# Mutating an antibody Fv against a RovC-like DNA binding domain

The target is the T6SS transcription factor RovC-like DNA binding domain-containing protein from Alphaproteobacteria.

Target sequence: MGQAIQAFLDKPPPGDTLTSYDREHMKLYMRLLDAERDGADWREAVRVLFGLDPDRDPVQCRSIHDAHLARAHWMTEQGYRDLVRESQRKG

Starting Fv, numbered sequentially along each chain: VH: EVQLVQSGAEVKKPGASVKVSCKASGYTFTHFSLYWVRQAPGQGLEWIGEILPSSGDTNFNEKFKSRATLTVDTSTSTAYLELSSLRSEDTAVYYCAREQSSGYWGQGTLVTVSS VL: DIQMTQSPSSLSASVGDRVTITCKASQNIDEALAWFQQKPGKAPKGLIRSADILLSGVPSRFSGSGSGTDFTLTISSLQPEDFATYYCQQQYGYPFTFGQGTKVEIK

Predicted complex (target, then binder):
Amino acid sequence: MGQAIQAFLDKPPPGDTLTSYDREHMKLYMRLLDAERDGADWREAVRVLFGLDPDRDPVQCRSIHDAHLARAHWMTEQGYRDLVRESQRKG
Amino acid sequence: EVQLVQSGAEVKKPGASVKVSCKASGYTFTHFSLYWVRQAPGQGLEWIGEILPSSGDTNFNEKFKSRATLTVDTSTSTAYLELSSLRSEDTAVYYCAREQSSGYWGQGTLVTVSS
Amino acid sequence: DIQMTQSPSSLSASVGDRVTITCKASQNIDEALAWFQQKPGKAPKGLIRSADILLSGVPSRFSGSGSGTDFTLTISSLQPEDFATYYCQQQYGYPFTFGQGTKVEIK
Repeated sequence: MGQAIQAFLDKPPPGDTLTSYDREHMKLYMRLLDAERDGADWREAVRVLFGLDPDRDPVQCRSIHDAHLARAHWMTEQGYRDLVRESQRKG
Repeated sequence: EVQLVQSGAEVKKPGASVKVSCKASGYTFTHFSLYWVRQAPGQGLEWIGEILPSSGDTNFNEKFKSRATLTVDTSTSTAYLELSSLRSEDTAVYYCAREQSSGYWGQGTLVTVSS
Repeated sequence: DIQMTQSPSSLSASVGDRVTITCKASQNIDEALAWFQQKPGKAPKGLIRSADILLSGVPSRFSGSGSGTDFTLTISSLQPEDFATYYCQQQYGYPFTFGQGTKVEIK
């Protein structure tokens, strides 16, 4: 086991606001984006990144995967800028 | 640029169903949820529900859950709202919008329900 | 459901005036609040997200503030094109409820 599976919700908290959940799951989001860019199958991604068995409950696994990947795309479009803005206010 | 273009106005009788379309362009359709809002004449905005195109997952305002159906066709980048068992109180302009951006709305579709 | 209450329901102001609209949530919503402008016959237009972050293309005379339950939209110098109805929306939890709206009329 390279890394412990981080606790996760079925869906990231929604909305157009950066959340503590997002800050805590940045690495998960980045790995989901890497997997998508590399053309990995969602079943492989969910098995590796969430520690779930997509053969046992493919509907829920797909739901969890796709919700987090959608949030990851929001992070690239908007949330990352909010993180940069926060660090500049401190600096 | 991101655009959401909706189908044209509808006139319906009570008890019928209506299906409103929302065609998205200018972004990867499966990356963001779409949500639906309505506005009765002279009234405020009411959130109906949302759909994530990649999985088809939905979340609804409980008020609409029994009568509203949200679907997508990813091959045409189009989302649909179907509202059944229409009543006069359902007369409103129906909007689609892209979740998590707040700034991208369709032009609206007037649905009129009258006997 | 999280209820959003706006004040005032309507106001009249002159060009150049500072206008303040408030929005109160029935529970803590952190900063998960957006502001929208809607002109007659048009779709709502996003102004502010995350309580105080201006959306692209929105004039700098618009600003937002607040967290928790009390939020404010401010127009620092009202312009003729700002005649519209303004809505807040919480994005903290489903369903994403709106305030009842504030109609701003130009004298």

Every structure and every effect on binding described here is predicted by computation rather than measured.

## Step 1: VL glutamine 91 to leucine

VL Gln91, in CDR-L3, hydrogen bonds to the backbone of target Asp16. Changing it to leucine is strongly disfavored by the calculation, and the parent sequence stays as it is.

The variant cannot be placed reliably on the target, so there are no new contacts to inspect. Leucine's side chain cannot hydrogen bond, which may leave the target's backbone without a polar partner.

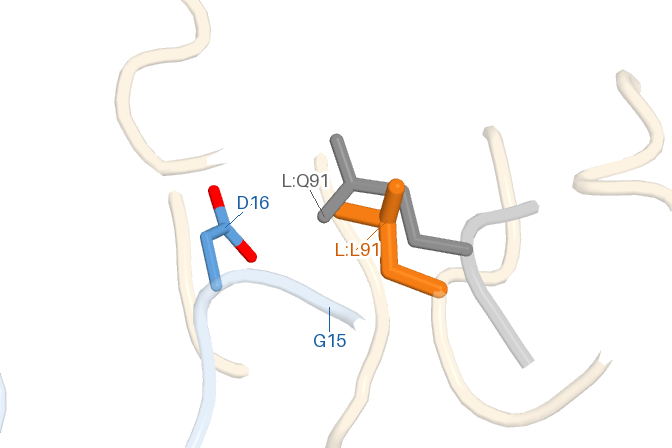
VL glutamine 91 to leucine beside target Gly15 and Asp16, with the old side chain gray, the new one orange and target residues blue. Only one of the repeated predictions is pictured each time, with dashes for its possible hydrogen bonds; the text goes by what most predictions agree on, which may be fewer bonds.

## Step 2: VL phenylalanine 96 to leucine

VL Phe96, also in CDR-L3, rests against target Pro14. Leucine here is computed to be favorable, and the variant becomes the parent sequence.

Leu96 only grazes Pro14, while VL Gln91 gains a contact with target Gly15. The smaller side chain may let this target loop settle closer to Gln91.

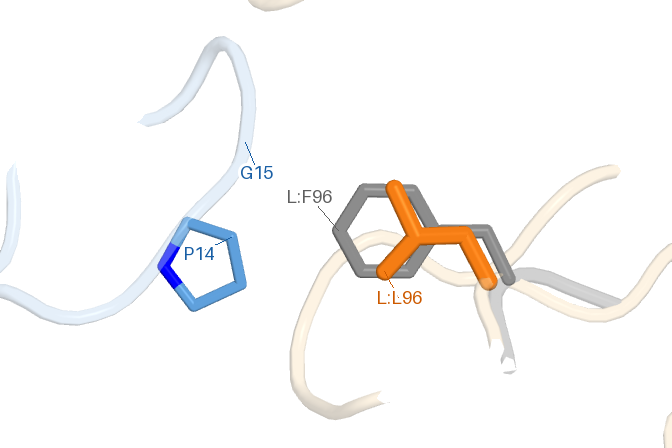
VL phenylalanine 96 to leucine, with target Pro14 and Gly15.

## Step 3: VH glutamate 99 to glycine

VH Glu99, in CDR-H3, lightly brushes target Pro14 and Gly15. The mutation to glycine is far inferior by the score and is dropped.

Gly99 has no stable contact with the target, and other residues shift. VH His31 gains contacts with target Glu77, and VH Asp57 forms a salt bridge with Lys11. Meanwhile VH Phe32, Leu52 and Ser54 lose contacts with target His73, Asp66 and Arg62, respectively. Such scattered changes suggest that glycine's flexibility unsettles CDR-H3 and, with it, the seating of VH.

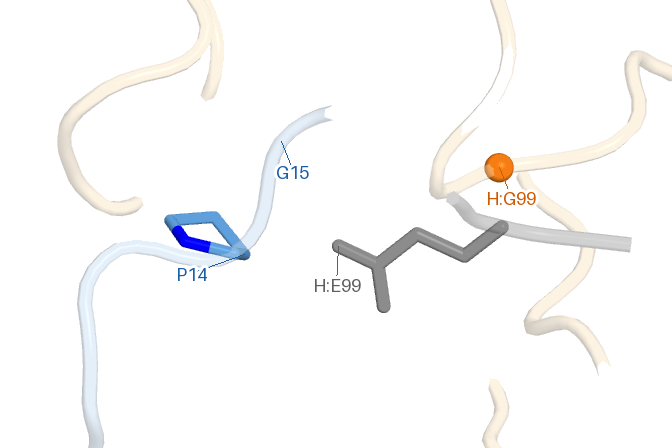
VH glutamate 99 to glycine, with target Pro14 and Gly15.

## Step 4: VH serine 102 to aspartate

VH Ser102, in CDR-H3, makes a backbone hydrogen bond with target Asp16. The calculation disfavors aspartate here, so serine stays.

Asp102 hydrogen bonds to target Gln78 instead, and target Trp74 loses both its packing with VH Phe32 and its backbone hydrogen bond with VH Gln100. Repulsion between the new carboxylate and Asp16 could be pushing the loop out of position.

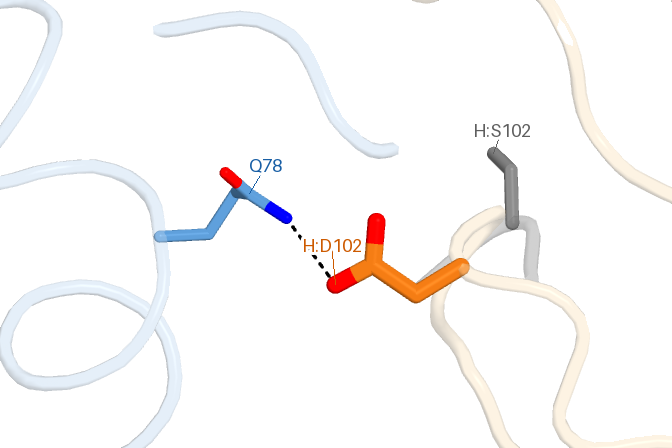
VH serine 102 to aspartate near target Gln78, with the old binder laid onto the new pose.

## Step 5: VH glutamate 99 to serine

VH Glu99, with its faint contacts to target Pro14 and Gly15, now becomes serine. The calculation finds little difference, and the parent sequence keeps glutamate.

Ser99 makes no lasting target contact. VH Asp57 and Asn59 engage target Lys11, and VH Gln100 meets Gly15, while VH Phe32 loses its contact with His73 and VH Ser102 its bond to Asp16. Read with step 3, this suggests that the charge at position 99 is dispensable, but that the loop needs a residue less flexible than glycine.

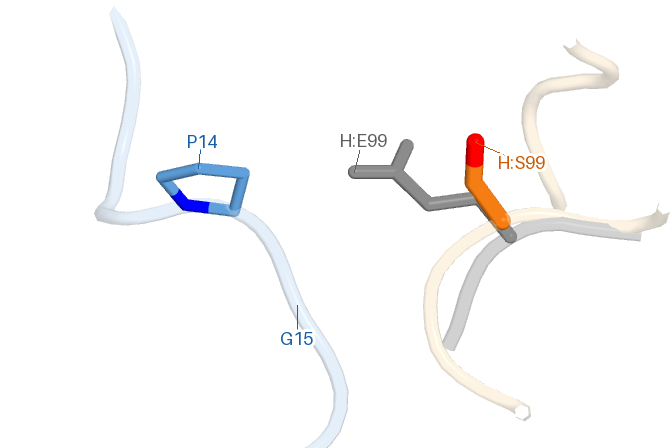
VH glutamate 99 to serine, with target Pro14 and Gly15.

## Step 6: VH asparagine 59 to glutamine and VH serine 102 to threonine

VH Asn59, in CDR-H2, just reaches target Lys11, and VH Ser102 has its backbone hydrogen bond with target Asp16. With glutamine and threonine in their places, the design is superior by the score, and both mutations enter the parent sequence.

Gln59 still only skims Lys11. Thr102 keeps the backbone bond and adds a side-chain hydrogen bond to Asp16, while VH Gln100 comes against target Gly15. A hydroxyl is a natural partner for a carboxylate, but because the mutations arrive together, neither can be credited alone.

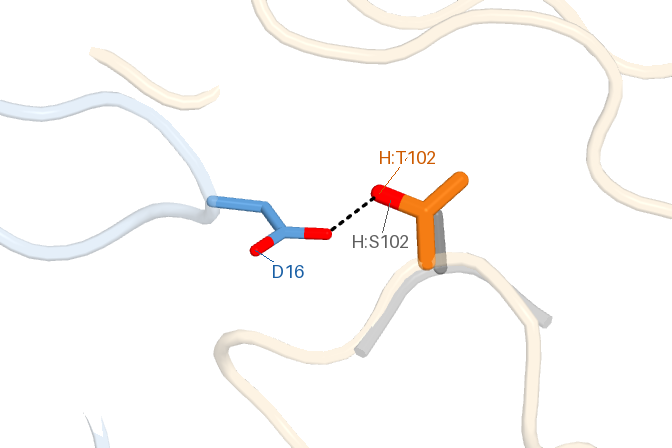
VH serine 102 to threonine, with target Asp16.

## Step 7: VL arginine 49 to histidine and VL serine 50 to leucine

VL Arg49 is a framework residue with several partners. It lies against target Asp16 and Gln78, hydrogen bonds to Gln78 and the Asp16 backbone, and forms a salt bridge with Asp82, although the like charge of target Arg85 is nearby. VL Ser50, in CDR-L2, touches target Thr17. Changing them to histidine and leucine is computed to be highly unfavorable, and neither is kept.

No dependable model of the complex emerges. Histidine is shorter than arginine and mostly uncharged, so it probably cannot bridge these acidic residues, and leucine may crowd Thr17. Either mutation, or both, could be responsible.

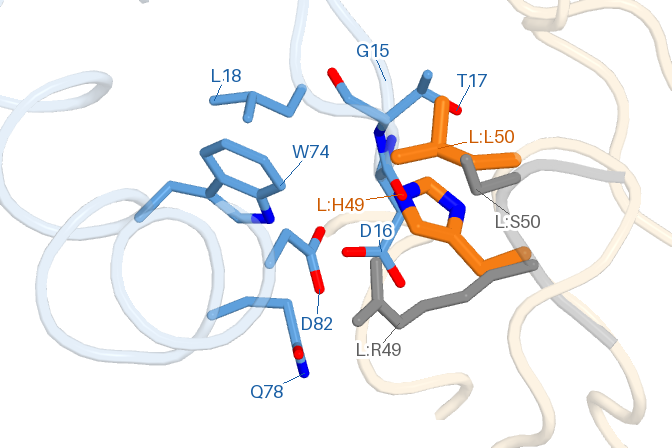
VL arginine 49 to histidine and serine 50 to leucine, laid onto the earlier design's pose near target Asp16, Thr17, Gln78 and Asp82.

## Step 8: VH glutamine 100 to glycine

VH Gln100, in CDR-H3, sits against target Gly15 and Trp74 and makes a backbone hydrogen bond with Trp74. Glycine is favored by the calculation and is carried forward.

The backbone bond survives, and VL Arg49 gains a salt bridge with target Asp16. The useful part of residue 100 thus seems to be its main chain, and removing the side chain may ease a tight fit between the target's loop and helix.

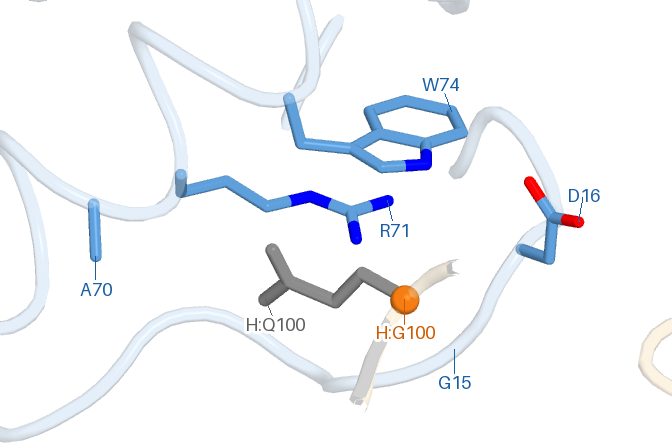
VH glutamine 100 to glycine, with target Gly15, Asp16, Ala70, Arg71 and Trp74.

## Step 9: VL alanine 32 to proline

VL Ala32, in CDR-L1, is in marginal contact with target Thr17. Proline is computed to be roughly neutral, so alanine remains.

Pro32 packs more fully against Thr17, and VL Ser50 gains a hydrogen bond to the same residue, but VH Phe32 loses contact with target His73. The gains and the loss may simply cancel.

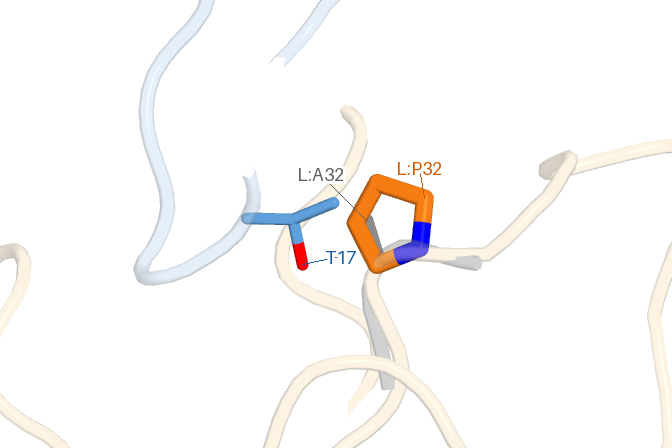
VL alanine 32 to proline, with target Thr17.

## Step 10: VH glycine 100 to leucine

VH Gly100 holds target Trp74 through a backbone hydrogen bond. With leucine there, the design is markedly inferior by the score, and glycine is retained.

Leu100 contacts target Gly15 but loses the bond to Trp74. Also gone are VH Phe32's packing on Trp74, VH Glu99's hydrogen bond to the Gly15 backbone and VL Arg49's salt bridge with Asp16. A new hydrogen bond from VH His31 to target Glu36 does not compensate. A branched, nonpolar side chain seems to fit this narrow space even less well than the original glutamine.

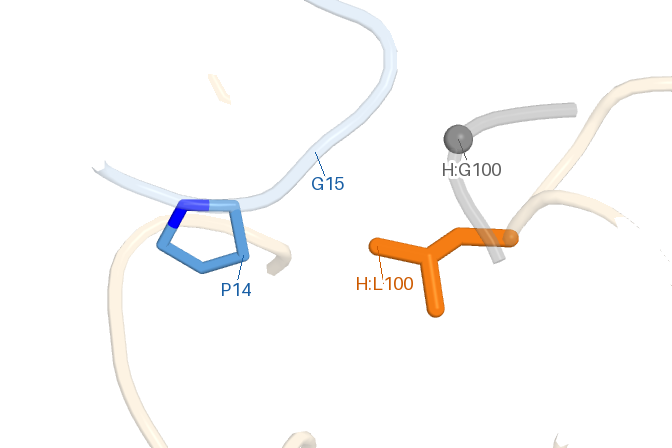
VH glycine 100 to leucine near target Pro14 and Gly15, with the old binder laid onto the new pose.

## Step 11: VL glutamine 91 to glutamate

VL Gln91 now touches target Gly15 as well as hydrogen bonding to the Asp16 backbone. The calculation heavily disfavors glutamate, and the parent sequence is unchanged.

Glu91 is modelled with the same contacts, so they do not explain the result. One possibility is the cost of burying a negative charge beside Asp16. Together with step 1, this points to a need for a polar but uncharged side chain.

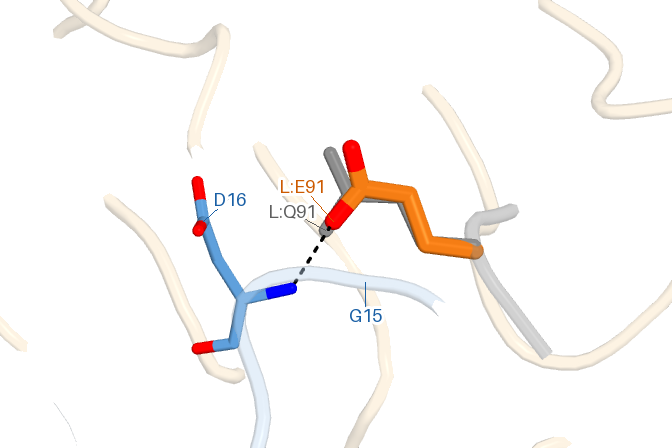
VL glutamine 91 to glutamate, with target Gly15 and Asp16.

## Step 12: VH glycine 100 to glutamate and VL serine 50 to tyrosine

VH Gly100 has its backbone bond with target Trp74, and VL Ser50 lies against target Thr17. Mutating them to glutamate and tyrosine proves very unfavorable in the computation, and both are discarded.

The position of the Fv on the target becomes uncertain. Glutamate would bring bulk and negative charge close to target Asp16, and tyrosine may be too large beside Thr17. The two effects cannot be separated.

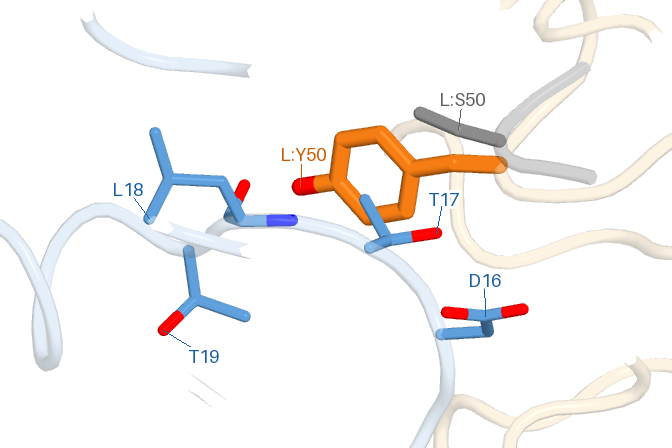
VL serine 50 to tyrosine, laid onto the earlier design's pose beside target Asp16, Thr17, Leu18 and Thr19.

## Step 13: VL tyrosine 94 to lysine

VL Tyr94, in CDR-L3, leans on target Lys11 and Pro14. Lysine is about equal by the score, and tyrosine stays.

Lys94 keeps only the Pro14 contact. Target Lys11 trades its salt bridge with VH Glu50 for one with VH Asp57 and meets VH Gln59, while Asp57 loses its packing on target Ser63. The long, flexible Lys11 appears able to change partners at little cost.

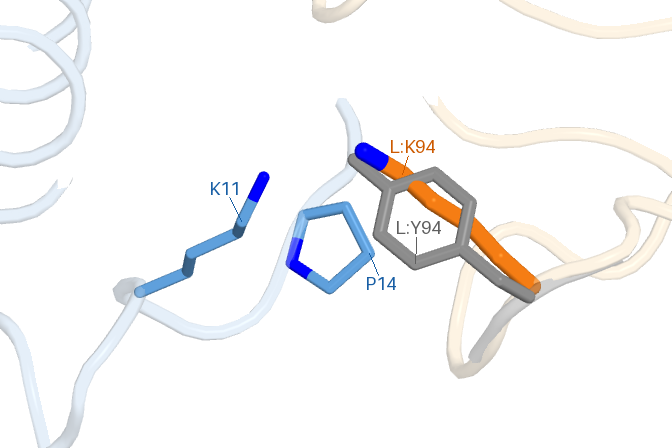
VL tyrosine 94 to lysine, with target Lys11 and Pro14.

## Step 14: VH threonine 102 to serine

VH Thr102 makes both backbone and side-chain hydrogen bonds with target Asp16. Returning it to serine leaves the computed result essentially unchanged, and the parent sequence keeps threonine.

Ser102 makes both bonds too, although VH Phe32 slips off target His73. In this background, the hydroxyl seems to matter more than threonine's extra methyl group.

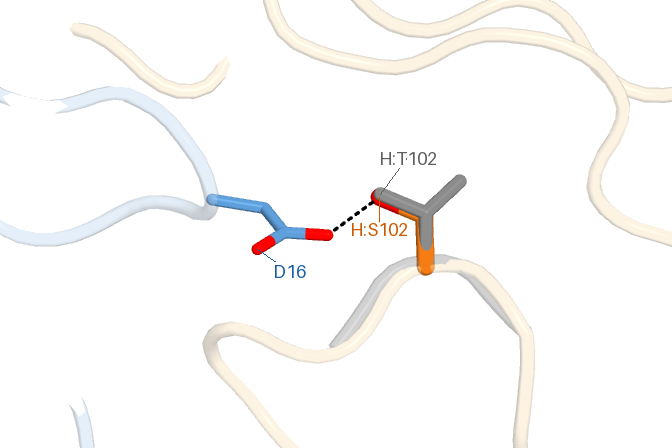
VH threonine 102 to serine, with target Asp16.

## Step 15: VH leucine 52 to isoleucine

VH Leu52, in CDR-H2, nestles against Asp66 and Ala70 on a target helix. Isoleucine is sharply disfavored by the calculation and is not adopted.

Ile52 contacts target Ala67 instead. VH Asp57 loses its packing on target Ser63, and VH Glu99 and Gly100 lose their hydrogen bonds with Gly15 and Trp74. New contacts from VL Ala32 to target Thr17 and from VL Tyr94 to Lys11 do not make up for this. Isoleucine branches closer to the backbone, which probably shifts how VH sits on the helix.

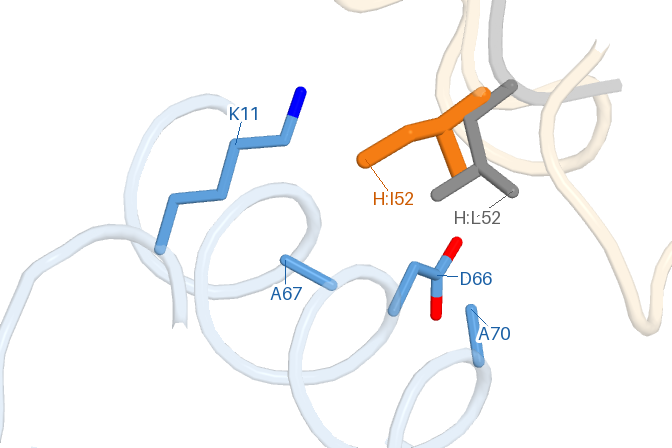
VH leucine 52 to isoleucine, with target Lys11, Asp66, Ala67 and Ala70.

## The resulting design

The best design is the parent sequence established in step 8. It carries VL phenylalanine 96 to leucine, VH asparagine 59 to glutamine, VH serine 102 to threonine and VH glutamine 100 to glycine. It is far superior to the starting Fv by the score, and its interface is predicted with confidence.

Final sequence: VH: EVQLVQSGAEVKKPGASVKVSCKASGYTFTHFSLYWVRQAPGQGLEWIGEILPSSGDTQFNEKFKSRATLTVDTSTSTAYLELSSLRSEDTAVYYCAREGSTGYWGQGTLVTVSS VL: DIQMTQSPSSLSASVGDRVTITCKASQNIDEALAWFQQKPGKAPKGLIRSADILLSGVPSRFSGSGSGTDFTLTISSLQPEDFATYYCQQQYGYPLTFGQGTKVEIK

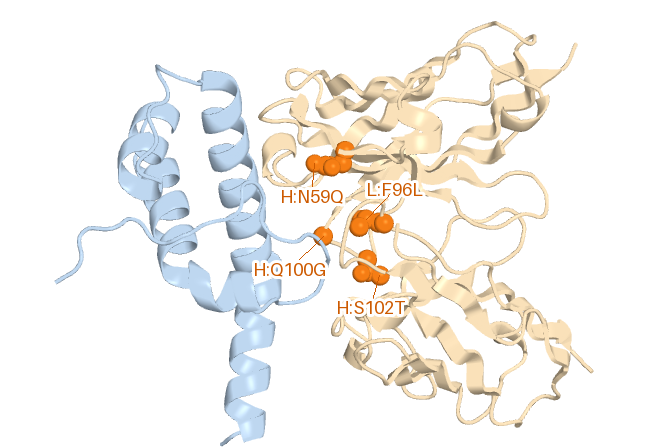
The whole final complex, with the target pale blue, the binder pale orange and the side chains that differ from the start as orange spheres.

## What this target wants from a binder

Along the target loop from Pro14 to Thr17, the predictions favor close, polar contacts centered on Asp16. Its partners are a neutral amide at VL 91, a small hydroxyl side chain at VH 102 and VL Arg49, which also reaches target Asp82. Less bulk is preferred nearby, with leucine over phenylalanine at VL 96 and glycine at VH 100, whose backbone bonds with target Trp74.

On the helical surface, the predictions favor leucine at VH 52 against target Asp66 and Ala70. VH His31 and Phe32 cover the patch of target His73, Trp74 and Glu77, VH Arg98 pairs with Glu77, and VH Ser54, Ser55 and Asp57 hydrogen bond with Arg62, Ser63 and Asp66, though none of these binder residues is tested by mutation. VL 32 and VL 94 appear more forgiving.

The predictions argue against new negative charge at VL 91 or VH 102, leucine at VL 91 or VH 100, glycine at VH 99 and isoleucine at VH 52. Replacing VL Arg49 or enlarging VL Ser50 also looks risky, although those mutations appear only in pairs.